# Fitting a nanobody to an NlpC/P60 domain-containing protein

Charged side chains and exposed backbone are comfortable in water, so a binder that covers them must replace the partners they lose. That was the problem at this site on an NlpC/P60 domain-containing protein, where arginines, aspartates and a few nonpolar side chains were spread across loops, strands and short stretches of helix. All structures and outcomes described here were computed by a model; none was measured.

Target sequence: MDHYYVVPARMRHDGDRNPPPGALLYWRIPGQRAGHVSIYLGDGLIASNDILAKGRIDIVPADLIEKKWGARYVGWTVPYFPHAVR

Starting nanobody: QVQLVESGGGVVQPGRSLRLSCAASGSTSGISVIGWYRQAPGKQRELVASIYLRGGTTNYADSVKGRFTISRDNSKNTMYLQMNSLKPEDTAVYYCYADLEYIDEDGYSDYTDYWGQGTQVTVSS

Predicted starting complex, target first:
Amino acid sequence: MDHYYVVPARMRHDGDRNPPPGALLYWRIPGQRAGHVSIYLGDGLIASNDILAKGRIDIVPADLIEKKWGARYVGWTVPYFPHAVR
Amino acid sequence: QVQLVESGGGVVQPGRSLRLSCAASGSTSGISVIGWYRQAPGKQRELVASIYLRGGTTNYADSVKGRFTISRDNSKNTMYLQMNSLKPEDTAVYYCYADLEYIDEDGYSDYTDYWGQGTQVTVSS
Repeated sequence: MDHYYVVPARMRHDGDRNPPPGALLYWRIPGQRAGHVSIYLGDGLIASNDILAKGRIDIVPADLIEKKWGARYVGWTVPYFPHAVR
Repeated sequence: QVQLVESGGGVVQPGRSLRLSCAASGSTSGISVIGWYRQAPGKQRELVASIYLRGGTTNYADSVKGRFTISRDNSKNTMYLQMNSLKPEDTAVYYCYADLEYIDEDGYSDYTDYWGQGTQVTVSS
């Protein structure tokens, strides 16, 4: 899922900062059409690509995305696959 | 296009209150988030408060929790920031902002944001 707003509204949790572990967290990045998505691990931590080094996944505090990139938080969803399970 | 116009800034003594307003006009139907940033001289612009319009969730910077309240009047396309118990460290230019979401011609979500001109708040004895 590349964009938060294509997820059905009932599955979106706009602005809520208490996601369950396994949720996808979404940010918008200044000056970019695409946002950033990371997996919430619990205890304030995310698994994020490109945050400390390009092409690498690192575990970091969830608020680092906002501090490092000036990102604006959008919300969270559970993982969503439009064609999952027939 | 969206235009945002702030008002309500001024000079006040510590401990006093101010209420900022942000009037939105133009094509406002796509707004997903509205809020306030502030910037003090020599510092980076920082988030103060925001409202996520679907569901009404609010977020506040830790430095303003319990003192500032963000609210919205849907009928007037106006957002407010009630600032109580003001401190000298609250001195800054306050900007309202709106994040818009819409689906582009290719069926993908796209993001657009708008910013006001800023209103000065000075907390000084």

Residues are numbered sequentially along each chain, without an antibody numbering scheme. The nanobody's CDR2 loop lay against the target's D14 and G15, while its acidic CDR3 faced the target's R28, R33 and R72. A script chose the swaps, and each design was built on and compared with the best so far, called the reference. The starting nanobody was the first reference.

## Design 1: R54Y and D110E

R54Y with D110E was a predicted regression from the reference. In CDR2, R54 had formed a salt bridge with the target's D14 and hydrogen bonds to the backbone of A9 and R12. Tyrosine kept only the packing on A9. In CDR3, E110 still lay against the target's R33, but the salt bridges to it from binder positions 110 and 104 were gone. New hydrogen bonds near the target's N-terminus apparently did not compensate.

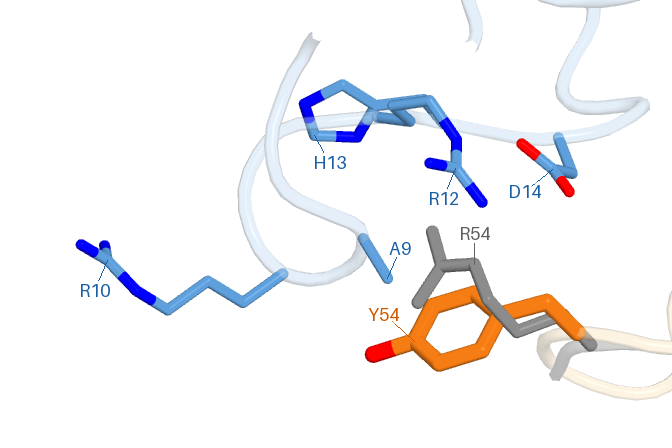
R54Y beside the target's A9, R12 and D14, with the old side chain gray, the new one orange and target residues blue. Each close-up shows one of several predicted models, with close polar atoms joined by dashes; only those that persist from model to model count as bonds in the text.

## Design 2: Y111E

With Y111E, predicted binding appeared unaffected. This CDR3 tyrosine had rested on the target's Y5 and R28, whereas glutamate only grazed R28. The pose shifted, bringing binder N59 against the target's R17 and binder Y108 against R33, which may have offset the loss. The swap was not kept.

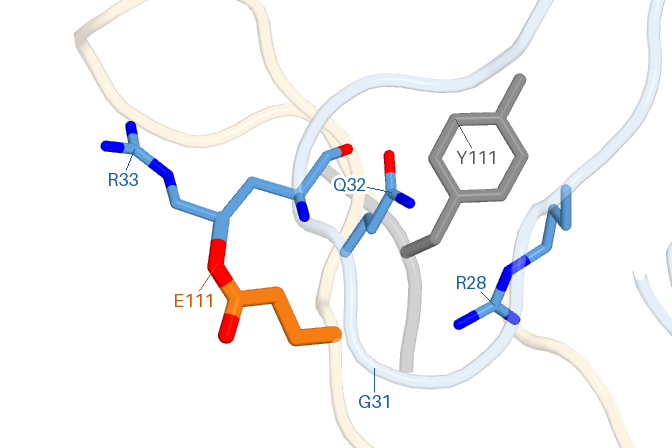
Y111E near the target's R28 and R33, with the old binder laid onto the new pose.

## Design 3: R54F and L100E

For R54F with L100E, the computed call was worse. Phenylalanine lay against the target's A9 and D14 but could supply neither arginine's charge nor its side-chain hydrogen bonds, a likely cost. In CDR3, E100 remained as marginal to the target's R28 as leucine had been, so an acid near an arginine did not guarantee a salt bridge.

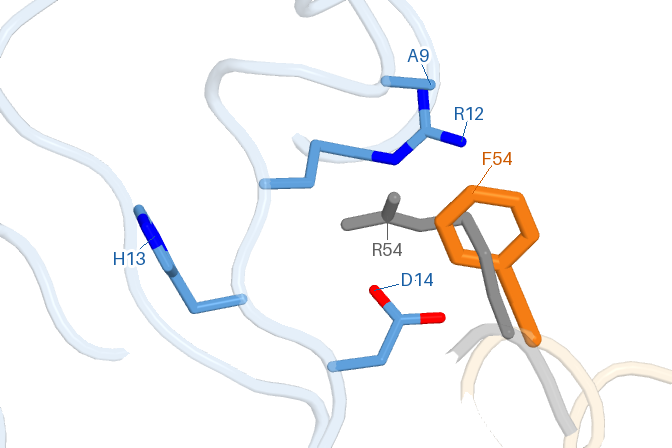
R54F beside the target's A9, R12 and D14.

## Design 4: D99Q and D110H

D99Q with D110H was predicted to be a large step back. Both CDR3 aspartates had formed salt bridges, D99 with the target's R28 and R72, and D110 with R33. The variant could not be placed reliably on the target. Losing negative charge opposite these arginines was a plausible cause, although the swaps' shares could not be separated.

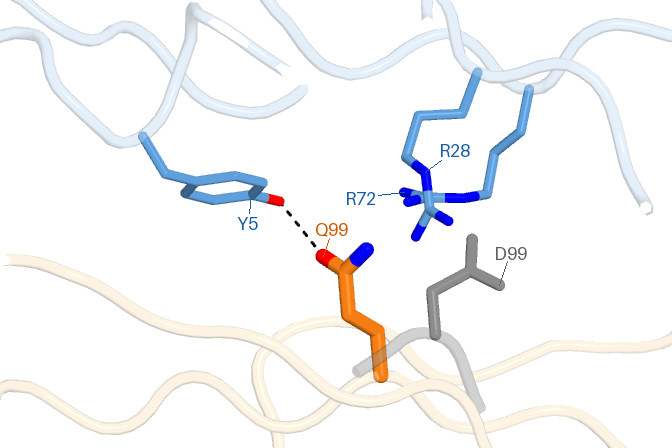
D99Q with the target's Y5, R28 and R72.

## Design 5: Y52I and S109L

With Y52I and S109L, modelled binding appeared greatly diminished, and the pose became uncertain. In CDR2, Y52 had covered the target's D14, G15, Y73 and V74 and hydrogen-bonded to the Y73 backbone. Branched isoleucine may have fitted poorly where a flat ring had been. Leucine also added bulk in CDR3, where S109 had only brushed the target's H3, Y5 and V6.

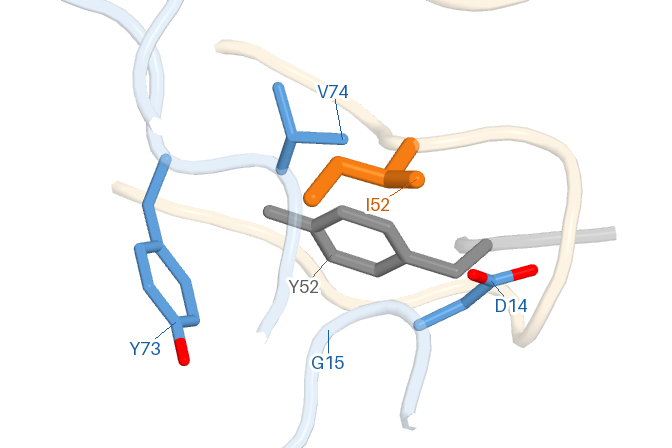
Y52I with the target's D14, G15, Y73 and V74.

## Design 6: Y52F and L100F

The predicted call on Y52F with L100F was far worse, and no dependable pose emerged. F52 retained the ring but lacked the hydroxyl for bonding to the target's Y73 backbone. F100 put a larger side chain where leucine had scarcely reached the target's R28. Either swap, or the combination, could have been responsible.

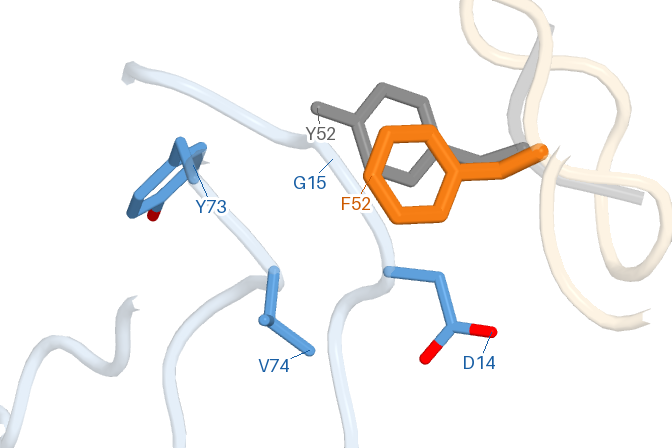
Y52F with the target's D14, G15, Y73 and V74.

## Design 7: N59V and E101R

N59V with E101R fell far below the reference in the prediction, leaving no trustworthy complex. In CDR2, valine removed the amide of N59, which had been hydrogen-bonded to the target's G15 backbone. In CDR3, E101 had leaned on the target's Y5, and reversing its charge near an arginine-rich surface may have introduced repulsion.

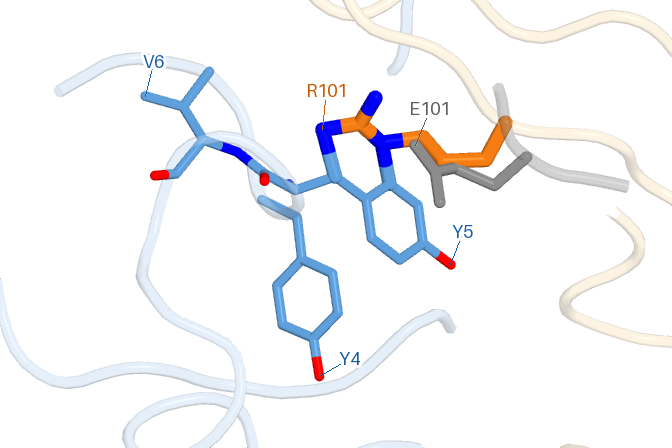
E101R beside the target's Y4, Y5 and V6.

## Design 8: R54L and Y108H

In the presence of R54L and Y108H, predicted binding dropped sharply, and the binder's position was unresolved. Leucine could not reproduce arginine's salt bridge to the target's D14 or its bonds to the nearby backbone. Histidine also altered the CDR3 ring that had rested on the target's H3, so position 54 could not take all the blame.

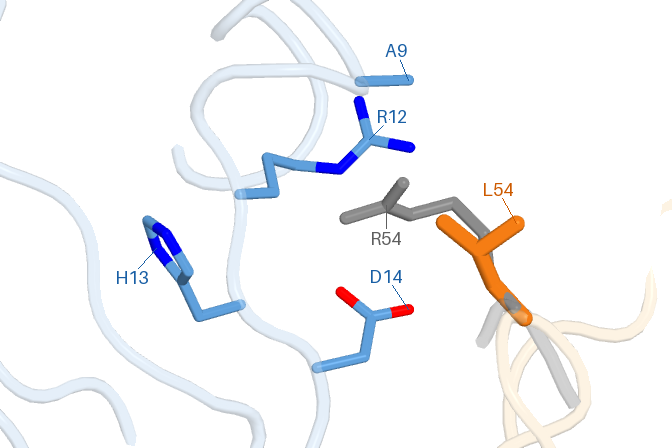
R54L with the target's A9, R12 and D14.

## Design 9: D99Y

For D99Y alone, the computed call was far worse, with no reliable pose. A compact carboxylate that had bridged the target's R28 and R72 became a bulky neutral ring. Together with design 4, this suggested that the position needed negative charge, although crowding may have contributed here.

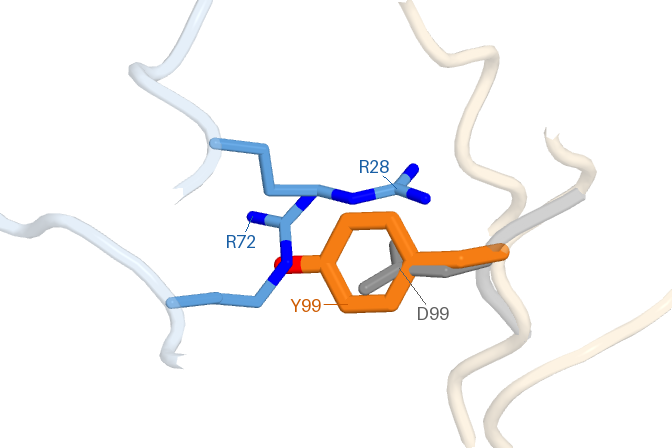
D99Y near the target's R28 and R72, with the variant laid onto the earlier design's pose.

## Design 10: R54F

R54F alone was a large predicted regression, and the model found no convincing placement. This isolated the cost of replacing R54, whose bonds to the target's D14 and nearby backbone apparently outweighed its closeness to the like-charged R12. The contacts did not explain why the same swap had done less harm alongside L100E.

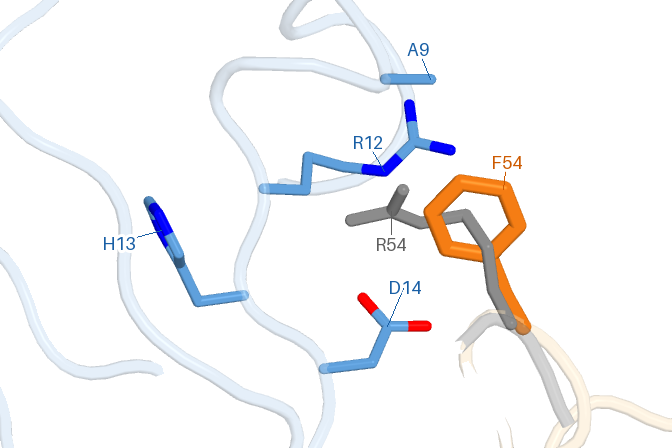
R54F with the target's A9, R12, H13 and D14.

## Design 11: G55N

With G55N, predicted binding appeared enhanced. This CDR2 glycine had made no lasting contact, whereas asparagine hydrogen-bonded to the backbone of the target's D14. A short polar side chain probably suited the exposed loop. The backbone of binder Y111 also gained a hydrogen bond to the target's R28. This design became the reference.

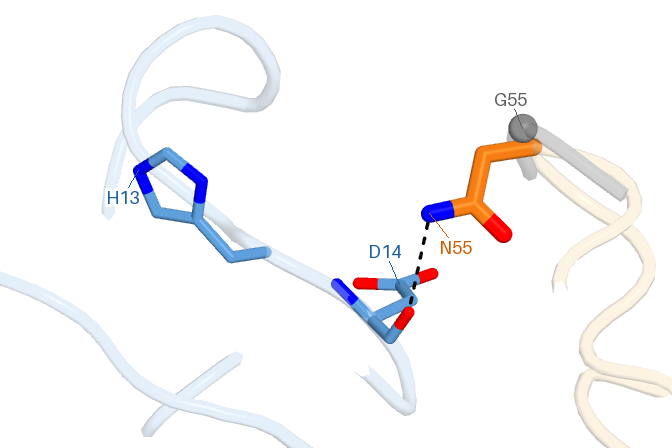
G55N beside the target's H13 and D14.

## Design 12: N55Y and S109T

The modelled call on N55Y with S109T was far worse, and the pose was no longer credible. Tyrosine replaced the amide newly bonded to the target's D14 backbone and may have been too large. Threonine added a branch at S109, whose backbone had been bonded to the target's H3. Neither effect was isolated.

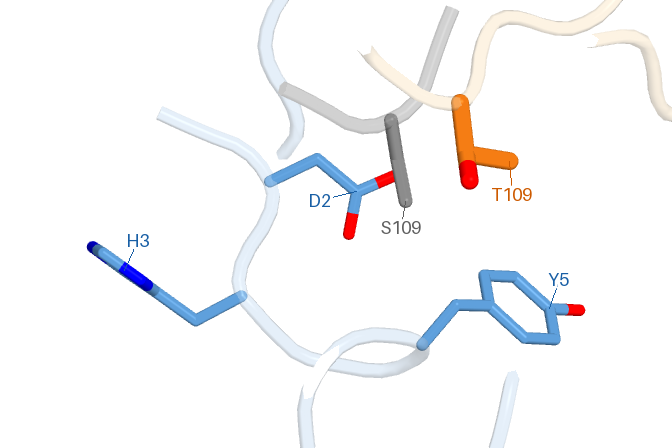
S109T with the target's D2, H3 and Y5.

## Design 13: Y52S and I103M

Y52S with I103M was a steep predicted decline, with no dependable complex. Serine was too small to cover the target's D14, G15, Y73 and V74 as tyrosine had. Because I103 in CDR3 had only skimmed the target's Y5, the missing ring seemed the likelier cause.

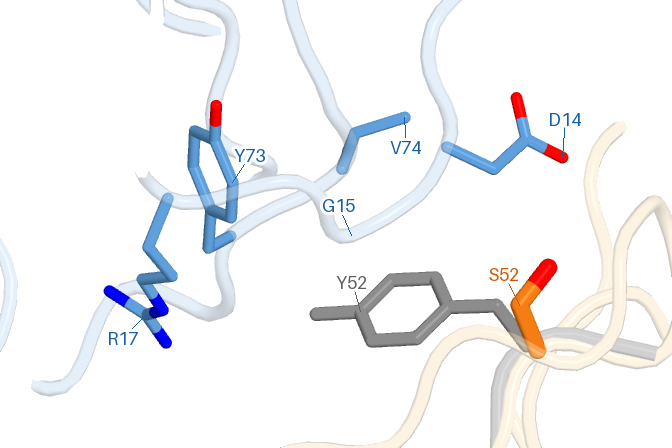
Y52S near the target's D14, G15, Y73 and V74, with the variant laid onto the earlier design's pose.

## Design 14: G107Q and T112F

With G107Q and T112F, computed binding appeared essentially unchanged. Both CDR3 positions stayed peripheral despite their added bulk, with Q107 just reaching the target's V6 and F112 its R28. Elsewhere, gains such as binder S32 packing on the target's Y5 may have balanced losses such as the salt bridge from binder D104 to R33. Neither swap was kept.

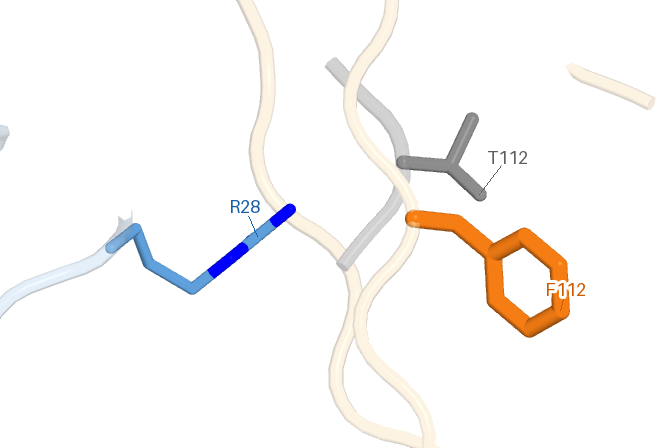
T112F beside the target's R28.

## Design 15: N59Q and S109H

For N59Q with S109H, the predicted call was worse. The longer glutamine hydrogen-bonded to the target's R17 but gave up the bond to the G15 backbone. H109 settled on the target's Y5 and lost its backbone bond to H3. Binder Y111 lost its hold on Y5 and its backbone bond to R28, suggesting that histidine had displaced a useful neighbour.

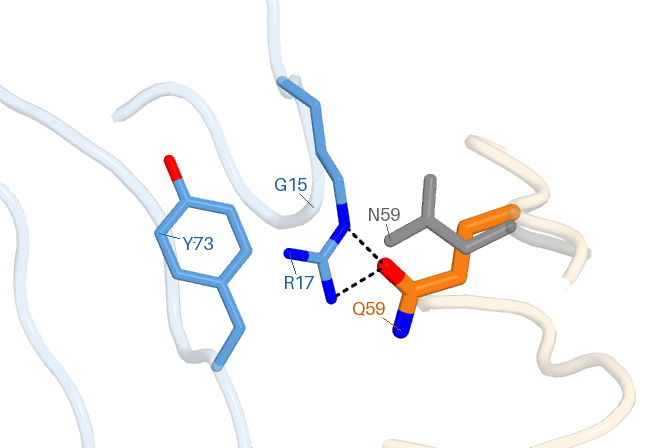
N59Q with the target's G15, R17 and Y73.

## Design 16: R54Y and Y97F

R54Y with Y97F was a predicted step down from the reference. Y54 lay against the target's Y5, abandoning arginine's polar contacts with A9, R12 and D14. At the base of CDR3, F97 packed on the target's R72 as tyrosine had. Position 54 was therefore the more probable cause, although some other CDR3 contacts were lost too.

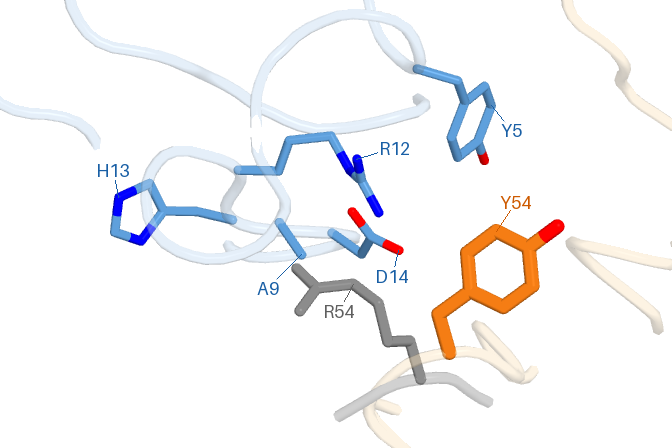
R54Y with the target's Y5, A9, R12 and D14.

## Design 17: Y52F and Y111V

With Y52F and Y111V, modelled binding appeared enhanced. F52 lost contact with the target's Y73 but still covered D14, G15 and V74. V111 stayed against the target's Y5 and R28, released V74, and moved its backbone hydrogen bond from R28 to R33.

The pose shifted, and the binder's framework engaged further, Y37 with the target's P30 and G70, and L47 with R72. That reseating may have supplied the gain, but neither swap could be credited alone. The Y52 hydroxyl, also absent in design 6, was evidently dispensable in this setting. Both swaps entered the reference.

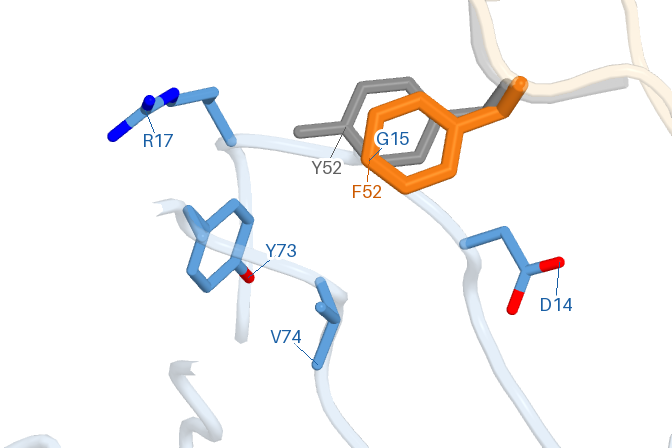
Y52F with the target's D14, G15, Y73 and V74.

## Design 18: D110E

The computed call on D110E was worse. Aspartate had formed a salt bridge with the target's R33, while glutamate merely brushed M1. The charge was the same, so the extra methylene probably misplaced the carboxylate. That agreed with design 1, where E110 had also failed to form this bridge.

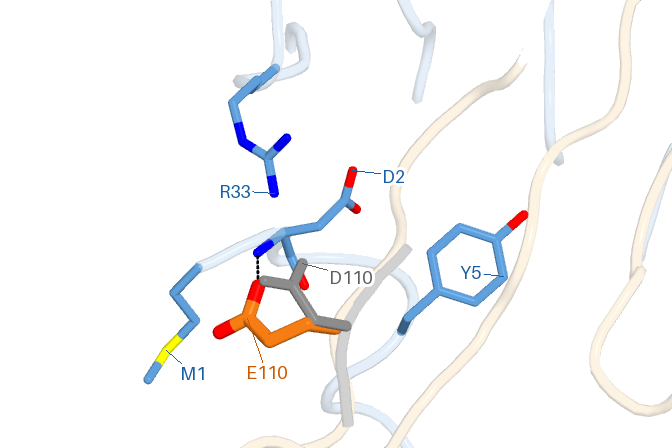
D110E with the target's M1, D2, Y5 and R33.

## Design 19: T57N and Y108G

T57N with Y108G was a predicted improvement on the reference. In CDR2, N57 kept the packing on the target's G15 and restored a hydrogen bond to the D14 backbone that T57 had lost in design 17. Position 108 had no persistent contact before or after, though glycine may have let CDR3 relax. Framework W115 also came to rest on the target's P30. The credit could not be divided, and both swaps were kept.

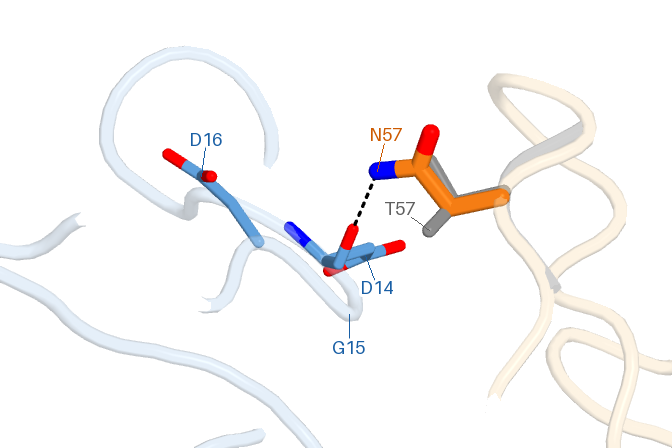
T57N beside the target's D14, G15 and D16.

## The resulting nanobody

Design 19 was the best overall, carrying Y52F, G55N, T57N, Y108G and Y111V. It was predicted to be far better than the starting nanobody, with a confidently modelled interface.

Final sequence: QVQLVESGGGVVQPGRSLRLSCAASGSTSGISVIGWYRQAPGKQRELVASIFLRNGNTNYADSVKGRFTISRDNSKNTMYLQMNSLKPEDTAVYYCYADLEYIDEDGGSDVTDYWGQGTQVTVSS

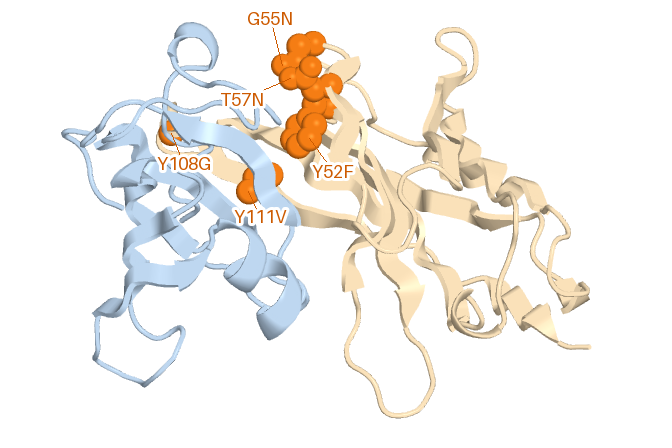
The final complex, with the target pale blue, the binder pale orange and side chains that differ from the start as orange spheres.

## What the predictions favored at this site

In CDR2, the predictions favored arginine at 54 to pair with the target's D14, an aromatic ring at 52 over D14, G15 and V74, and short amides at 55 and 57 to bond with the D14 backbone. N59 finished against the target's R17.

In CDR3, they favored aspartate at 99, between the target's R28 and R72, and at 110, facing R33. Binder E101 and D113 added salt bridges to the target's R12 and R72. Valine sufficed at 111 against the target's Y5 and R28, while binder Y37, L47, Y97 and W115 packed around the target's P30 and R72.

The changes to avoid were replacing R54 with an aromatic or aliphatic residue, removing the acid at 99 and lengthening the one at 110. Designs that lost the ring at 52 or enlarged S109 also fared poorly, though always with a second swap present. Overall, the predictions favored charges and hydrogen-bonding groups with the reach to meet their partners, and extra bulk at the margins brought no evident gain.